# Side chains at the interface of a minibinder and an FAD-binding domain

An arginine on one of the target's strands puts a positive charge beside a largely hydrophobic surface. The target is the FAD-binding FR-type domain of the electron transfer subunit of dihydroorotate dehydrogenase B (NAD(+)) from Clostridium perfringens, and the binder has 63 residues and three helices. All structures and outcomes here are computed predictions, and none comes from an assay.

Target sequence: MEYFKGKVKENIELVEGIYSLVVEHEAKINAGQFYMIKTPNTFLGRPISVCEVNGNDVRFVYATVGAGTNEMKKMISGDEIEIIGPLGNGFDI

Starting binder: SEIRRLIENLGDPRIKETFIAFMRRIDEAQDAGPDSPEADAEIDRIFRDSMAELFRLVEEAEQ

Predicted structure:
Amino acid sequence: MEYFKGKVKENIELVEGIYSLVVEHEAKINAGQFYMIKTPNTFLGRPISVCEVNGNDVRFVYATVGAGTNEMKKMISGDEIEIIGPLGNGFDI
Amino acid sequence: SEIRRLIENLGDPRIKETFIAFMRRIDEAQDAGPDSPEADAEIDRIFRDSMAELFRLVEEAEQ
């Protein structure tokens, strides 16, 4: 389990209630795993699945279903988030 | 990637609703027992089961 920080590059609504969060990072993050994502304004992180990895960028896809994910949708370019993981074993389809 | 295919199909109501339900279940499990082995195991099960269902639905939508 590793802890590191990421800087938000974009956080956009894909369809009603579902968002794509792109974060710049320097750590090794693997697609198909999930990570705890924590924003400065929340008490608890939320487990979010890694969608894609493109160089130093990682994309997470999430839905706004509670207080934590509703705070997450407020993040904008330049904001900092905490990333903790990997969690679980991941999957391959 | 499989996740890109999921994103491309979020317009399908079954896939959208399944993804939202998945995220809700994760959120509830995290709130019920954060930072415990039991919560982590429950979240892993939800994740695996939900991803399998989502990719099955994506496969159907692409037919």
């Amino acid at each position: 389990m590793e802890y590191f920080k990421g800087k938000v590059k974009e956080n956009i609504e894909l369809v009603e209630g579902i968002y794509s969060l792109v974060v710049e990072h320097e750590a090794k993050i693997n697609a198909g795993q999930f990570y705890m994502i924590k924003t400065p304004n929340t008490f608890l992180g939320r487990p979010i699945s890694v969608c894609e990895v493109n160089g130093n960028d990682v994309r997470f896809v999430y839905a706004t279903v509670g207080a934590g994910t509703n705070e997450m949708k407020k993040m904008i370019s330049g904001d900092e988030i905490e990333i903790i993981g990997p969690l679980g074993n991941g999957f391959d389809i | 990637s499989e996740i890109r295919r999921l994103i491309e199909n979020l317009g399908d109501p079954r896939i959208k609703e399944t993804f939202i339900a998945f995220m809700r279940r994760i959120d509830e499990a995290q709130d019920a027992g954060p930072d415990s082995p039991e919560a982590d195991a429950e979240i892993d099960r939800i994740f695996r089961d939900s991803m399998a269902e989502l990719f099955r639905l994506v496969e159907e939508a692409e037919q």

Each mutant is made from the best design so far and compared with it. Mutations carry forward only where stated. Residues belong to the binder unless marked as the target's.

## The hydrophobic face and its rim

What follows from E to W at position 2, L to R at position 10 and F to S at position 47?

Result: Predicted affinity is lower. Loop position 10 leaves target V15 and I18, position 47 in helix 3 loses target F34 and S49, and position 2 moves from target I93 to V50 as the binder shifts. Lost hydrophobic packing is a plausible cause, though no single mutation can be blamed.

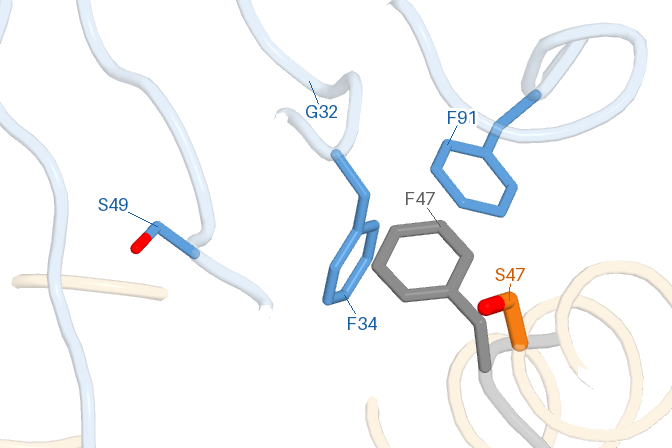
F to S at position 47, with the old side chain gray, the new one orange, and target residues including F34, S49 and F91 blue. Dashes in these pictures mark polar contacts in a single prediction; some don't hold up in repeat predictions, and the text doesn't count them.

How do I to M at position 3 and F to I at position 47 fare?

Result: Predicted affinity is about the same. Position 3 in helix 1 trades target C51 for F91, while I47 keeps only target F34. New packing by F22 and M51 on target F34 may compensate.

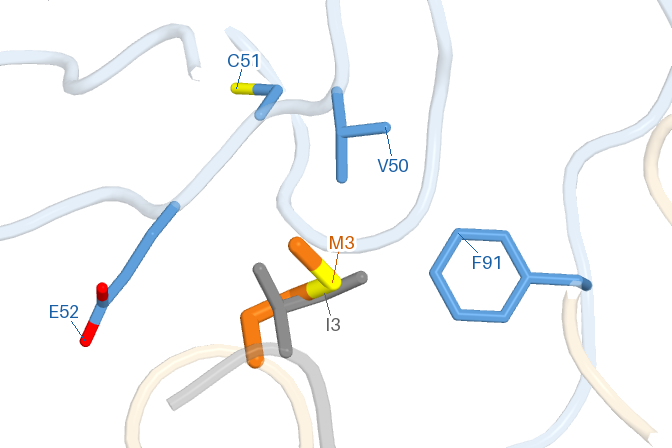
I to M at position 3, near target C51 and F91.

What does I to A at position 26 do?

Result: Predicted affinity is higher, and this becomes the best design so far. Alanine, in helix 2, still rests against target P47, while I3 and F19 gain target V50. The smaller side chain may let the binder settle more comfortably.

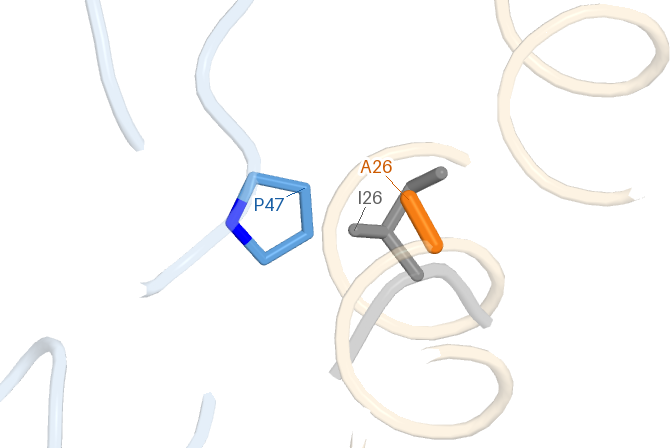
I to A at position 26, beside target P47.

What about F to H at position 47?

Result: There is little change in predicted affinity. Histidine keeps target S49 and exchanges target F34, P47 and I48 for F91, suggesting that phenylalanine is not essential here.

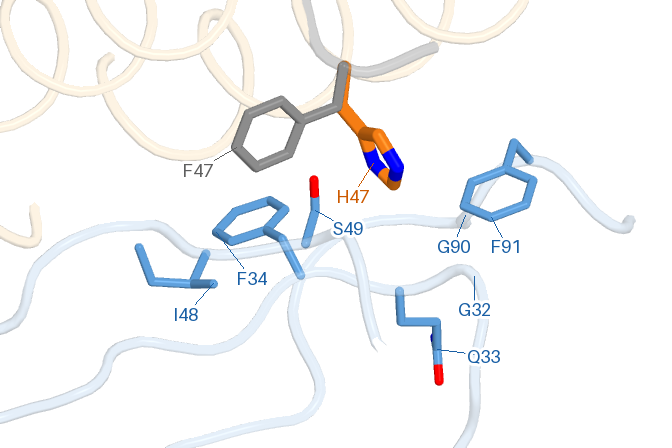
F to H at position 47, among target F34, S49 and F91.

What comes of E to R at position 2 with M to Q at position 23?

Result: The mutant has higher predicted affinity, and both mutations carry forward. R2 lies against target I93, as glutamate does. Q23 in helix 2 keeps target A63, trades target Y62 for V65, and hydrogen bonds to the backbone of target P47. Methionine's side chain cannot donate such a bond, which may explain the gain, but neither mutation is tested alone.

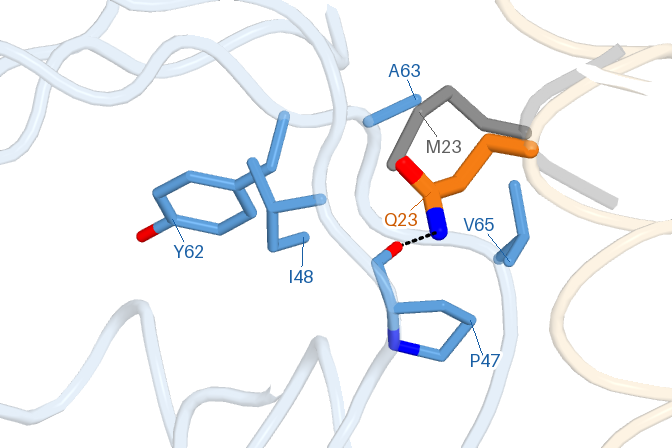
M to Q at position 23, with target P47, A63 and V65.

## The flanking loops and helix 1

How does the binder respond to R to K at position 4, K to Y at position 16 and D to Y at position 44?

Result: Its predicted affinity is lower. Position 4 loses its salt bridge to target E52, and position 16 its bridge to target E16. The hydrogen bond from position 44 moves along the target backbone from N89 to G90. The missing charge pairs may contribute.

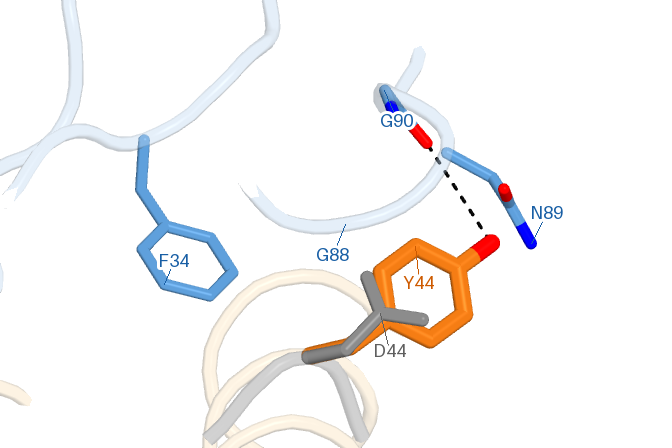
D to Y at position 44, beside target G88, N89 and G90.

What happens with Q to L at position 30 and S to T at position 36?

Result: The pair lowers predicted affinity. L30 in helix 2 keeps target M36 but loses target P47. Loop position 36 has no lasting target contact either way, making position 30 the likelier cause.

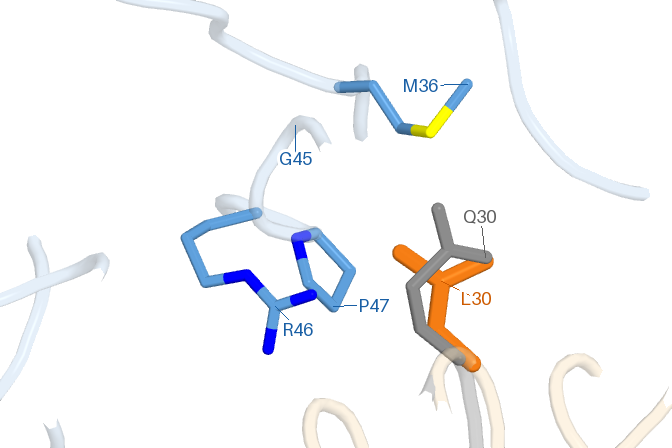
Q to L at position 30, near target M36 and P47.

What is the effect of K to M at position 16, D to F at position 44 and M to Y at position 51?

Result: Predicted affinity stays roughly level. M16 gives up the salt bridge and hydrogen bond to target E16. F44 loses the bond to target N89 but spreads along the target loop from G88 to F91, and Y51 hydrogen bonds to target S49. Gains and losses may cancel.

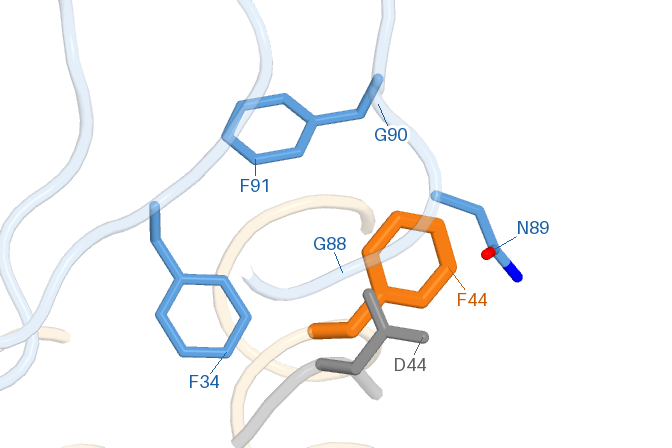
D to F at position 44, along target G88 to F91.

How does L to P at position 6 fare?

Result: Predicted affinity comes out lower. Leucine only grazes target V50, so little direct contact is lost. Proline lacks the backbone NH that a helix uses and may distort helix 1, where I3 loses target E52 and I93.

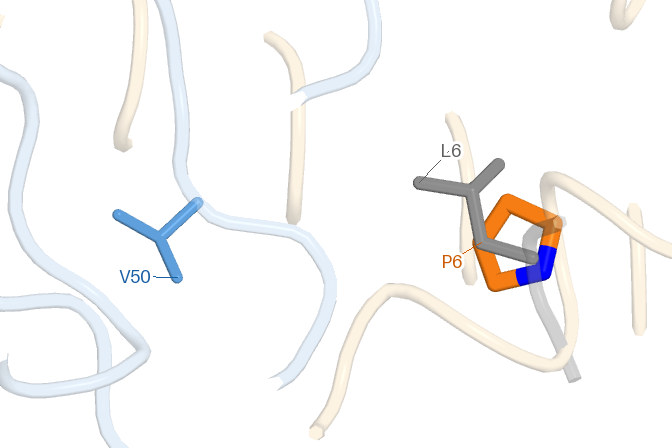
L to P at position 6, near target V50.

## Helix 2 and its neighbours

What do K to Q at position 16 and A to T at position 26 bring?

Result: They leave predicted affinity essentially unchanged. Q16 loses the salt bridge to target E16 but keeps the backbone hydrogen bond and the packing against target V15 and I18. T26, still fairly small, stays on target P47.

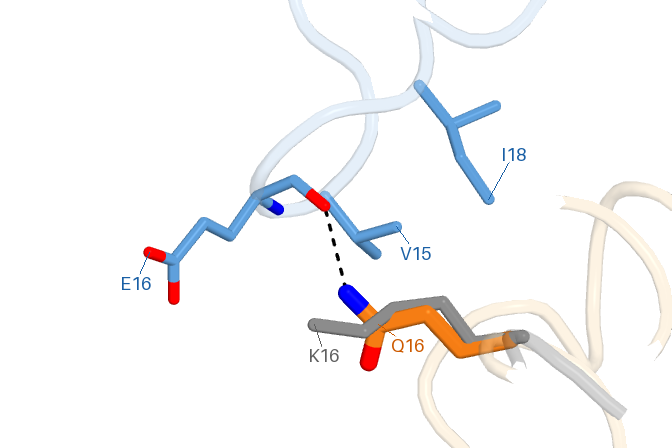
K to Q at position 16, with target V15, E16 and I18.

What does D to W at position 27 do?

Result: Predicted affinity is far lower. Tryptophan covers target R46, P47, V65, G68 and T69, but cannot form aspartate's salt bridge with target R46. Broader contact apparently does not replace the charge pair.

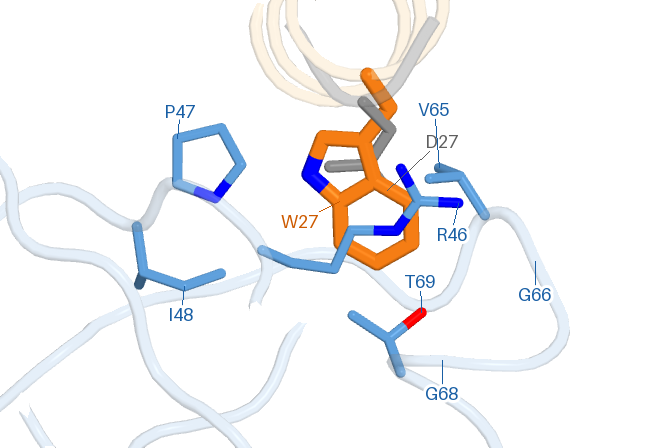
D to W at position 27, among target R46, P47, V65 and T69.

And D to E at position 31?

Result: This mutant has lower predicted affinity. Glutamate keeps the salt bridge to target R46 and adds packing against it, so its own contacts do not explain the drop. Elsewhere, I3 loses target E52 and F19 loses target V50.

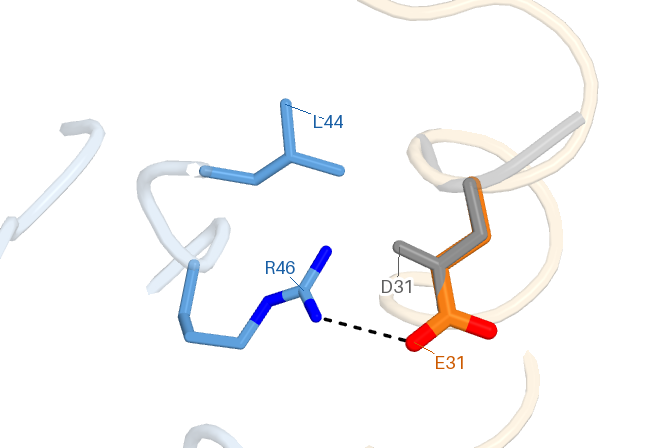
D to E at position 31, beside target L44 and R46.

What follows from K to R at position 16, D to E at position 44 and F to V at position 47?

Result: Predicted affinity is higher, and all three mutations join the best design so far. R16 retains lysine's interactions and adds packing against target E16. The longer E44 gains a further hydrogen bond to target N89. V47 keeps target F34 and S49, trading target P47 and I48 for F91. Any of these could contribute.

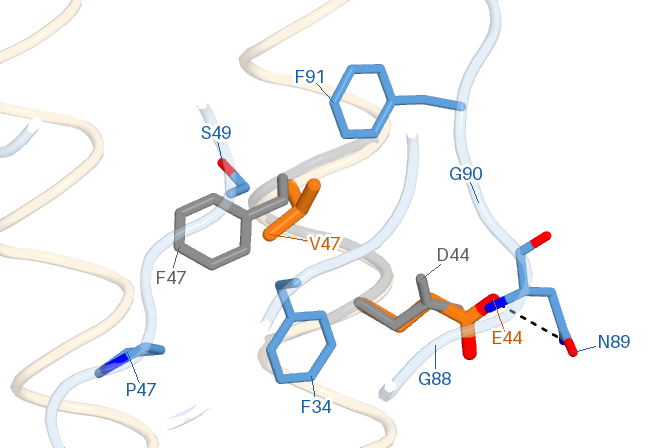
D to E at position 44 and F to V at position 47, with target F34, S49, N89 and F91.

## Polar positions around the site

How do I to E at position 7, Q to I at position 23 and D to F at position 27 fare?

Result: Together they give far lower predicted affinity. E7 in helix 1 forms a salt bridge with target R59 but abandons target V50, E52 and V61. I23 loses the hydrogen bond to target P47, and F27 the bridge to target R46. The new charge pair seems unable to offset these losses.

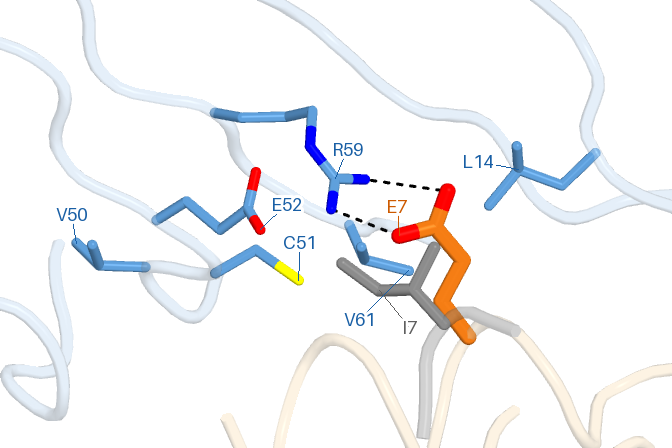
I to E at position 7, near target L14, V50, R59 and V61.

What about R to A at position 2 with Q to Y at position 30?

Result: Predicted affinity is lower. A2 still touches target I93, and Y30 reaches beyond target M36 to L44 and P47. These contacts offer no clear reason, although I3 and I7 lose some packing elsewhere.

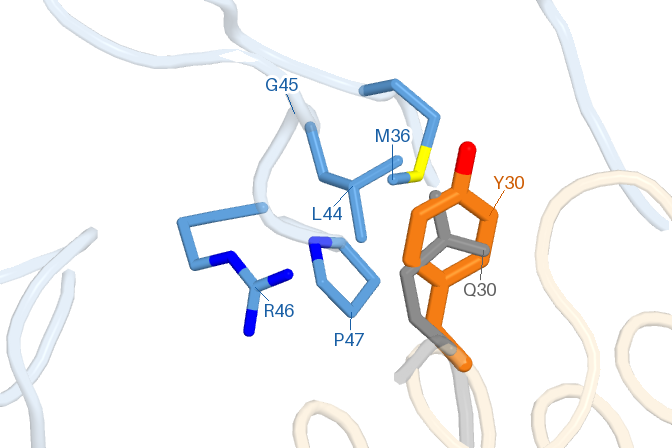
Q to Y at position 30, with target M36, L44 and P47.

What comes of A to Y at position 26, D to W at position 31 and E to Q at position 44?

Result: The mutant's predicted affinity is far lower. W31 loses the salt bridge to target R46, and Q44 only brushes target N89, its hydrogen bonds gone. Y26 reaches target F34 but puts bulk back beside target P47. All three may share the cost.

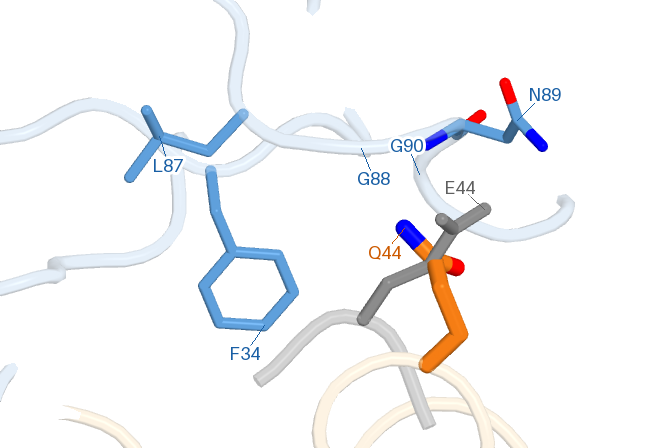
E to Q at position 44, beside target G88 and N89.

What is the effect of D to A at position 27?

Result: It lowers predicted affinity. Alanine loses the salt bridge and only skims target R46, P47 and V65. Since both a small and a large uncharged replacement do worse on their own, the carboxylate probably matters.

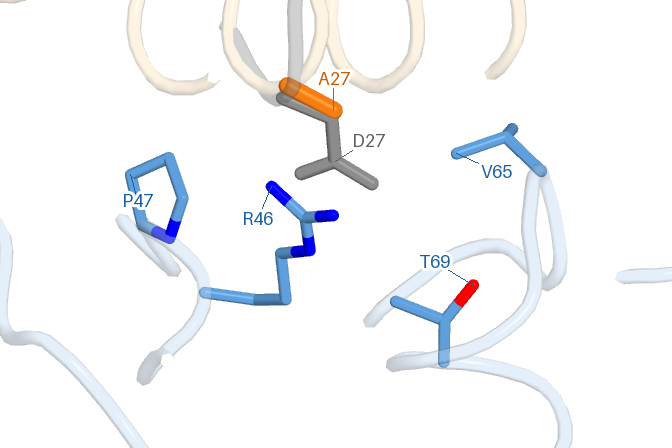
D to A at position 27, near target R46, P47 and V65.

## The whole interface

The best design overall has far higher predicted affinity than the start, and its interface is modelled with confidence. It carries R2, R16, Q23, A26, E44 and V47.

Final binder: SRIRRLIENLGDPRIRETFIAFQRRADEAQDAGPDSPEADAEIERIVRDSMAELFRLVEEAEQ

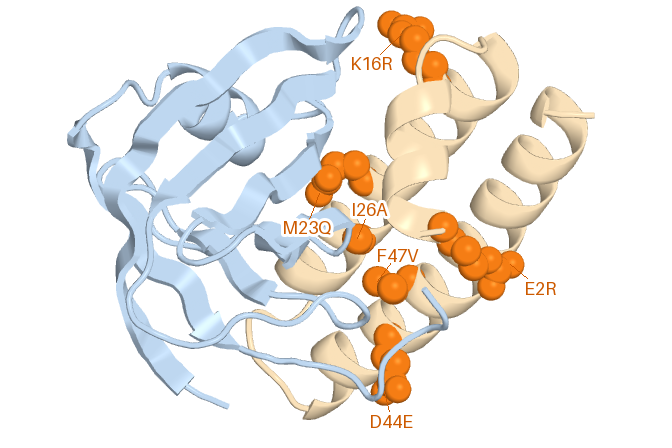
The final complex, with the target pale blue, the binder pale orange and side chains that differ from the start as orange spheres.

The predictions favor a hydrophobic face with well-matched polar groups around it. I3, I7, L10, F19 and I20 cover the target surface around V15, I18, V50, V61 and A63, while I43, V47, M51 and F55 cover target F34 and F91. Several of these are never mutated, so their role rests on modelled contacts alone. Position 47 does not need an aromatic ring.

Facing target R46, the predictions favor aspartate at positions 27 and 31, and even glutamate falls short at 31. Beside target P47 they favor a small residue at 26. Glutamine at 23, arginine at 16 and glutamate at 44 supply hydrogen bonds to the target backbone, though each is favored only as part of a combined change.

The predictions argue against proline in helix 1 and against removing the acids that face target R46, even for broader packing. Less certainly, because other mutations accompany them, they also disfavor charged replacements at positions 7 and 10, and leucine or tyrosine at 30.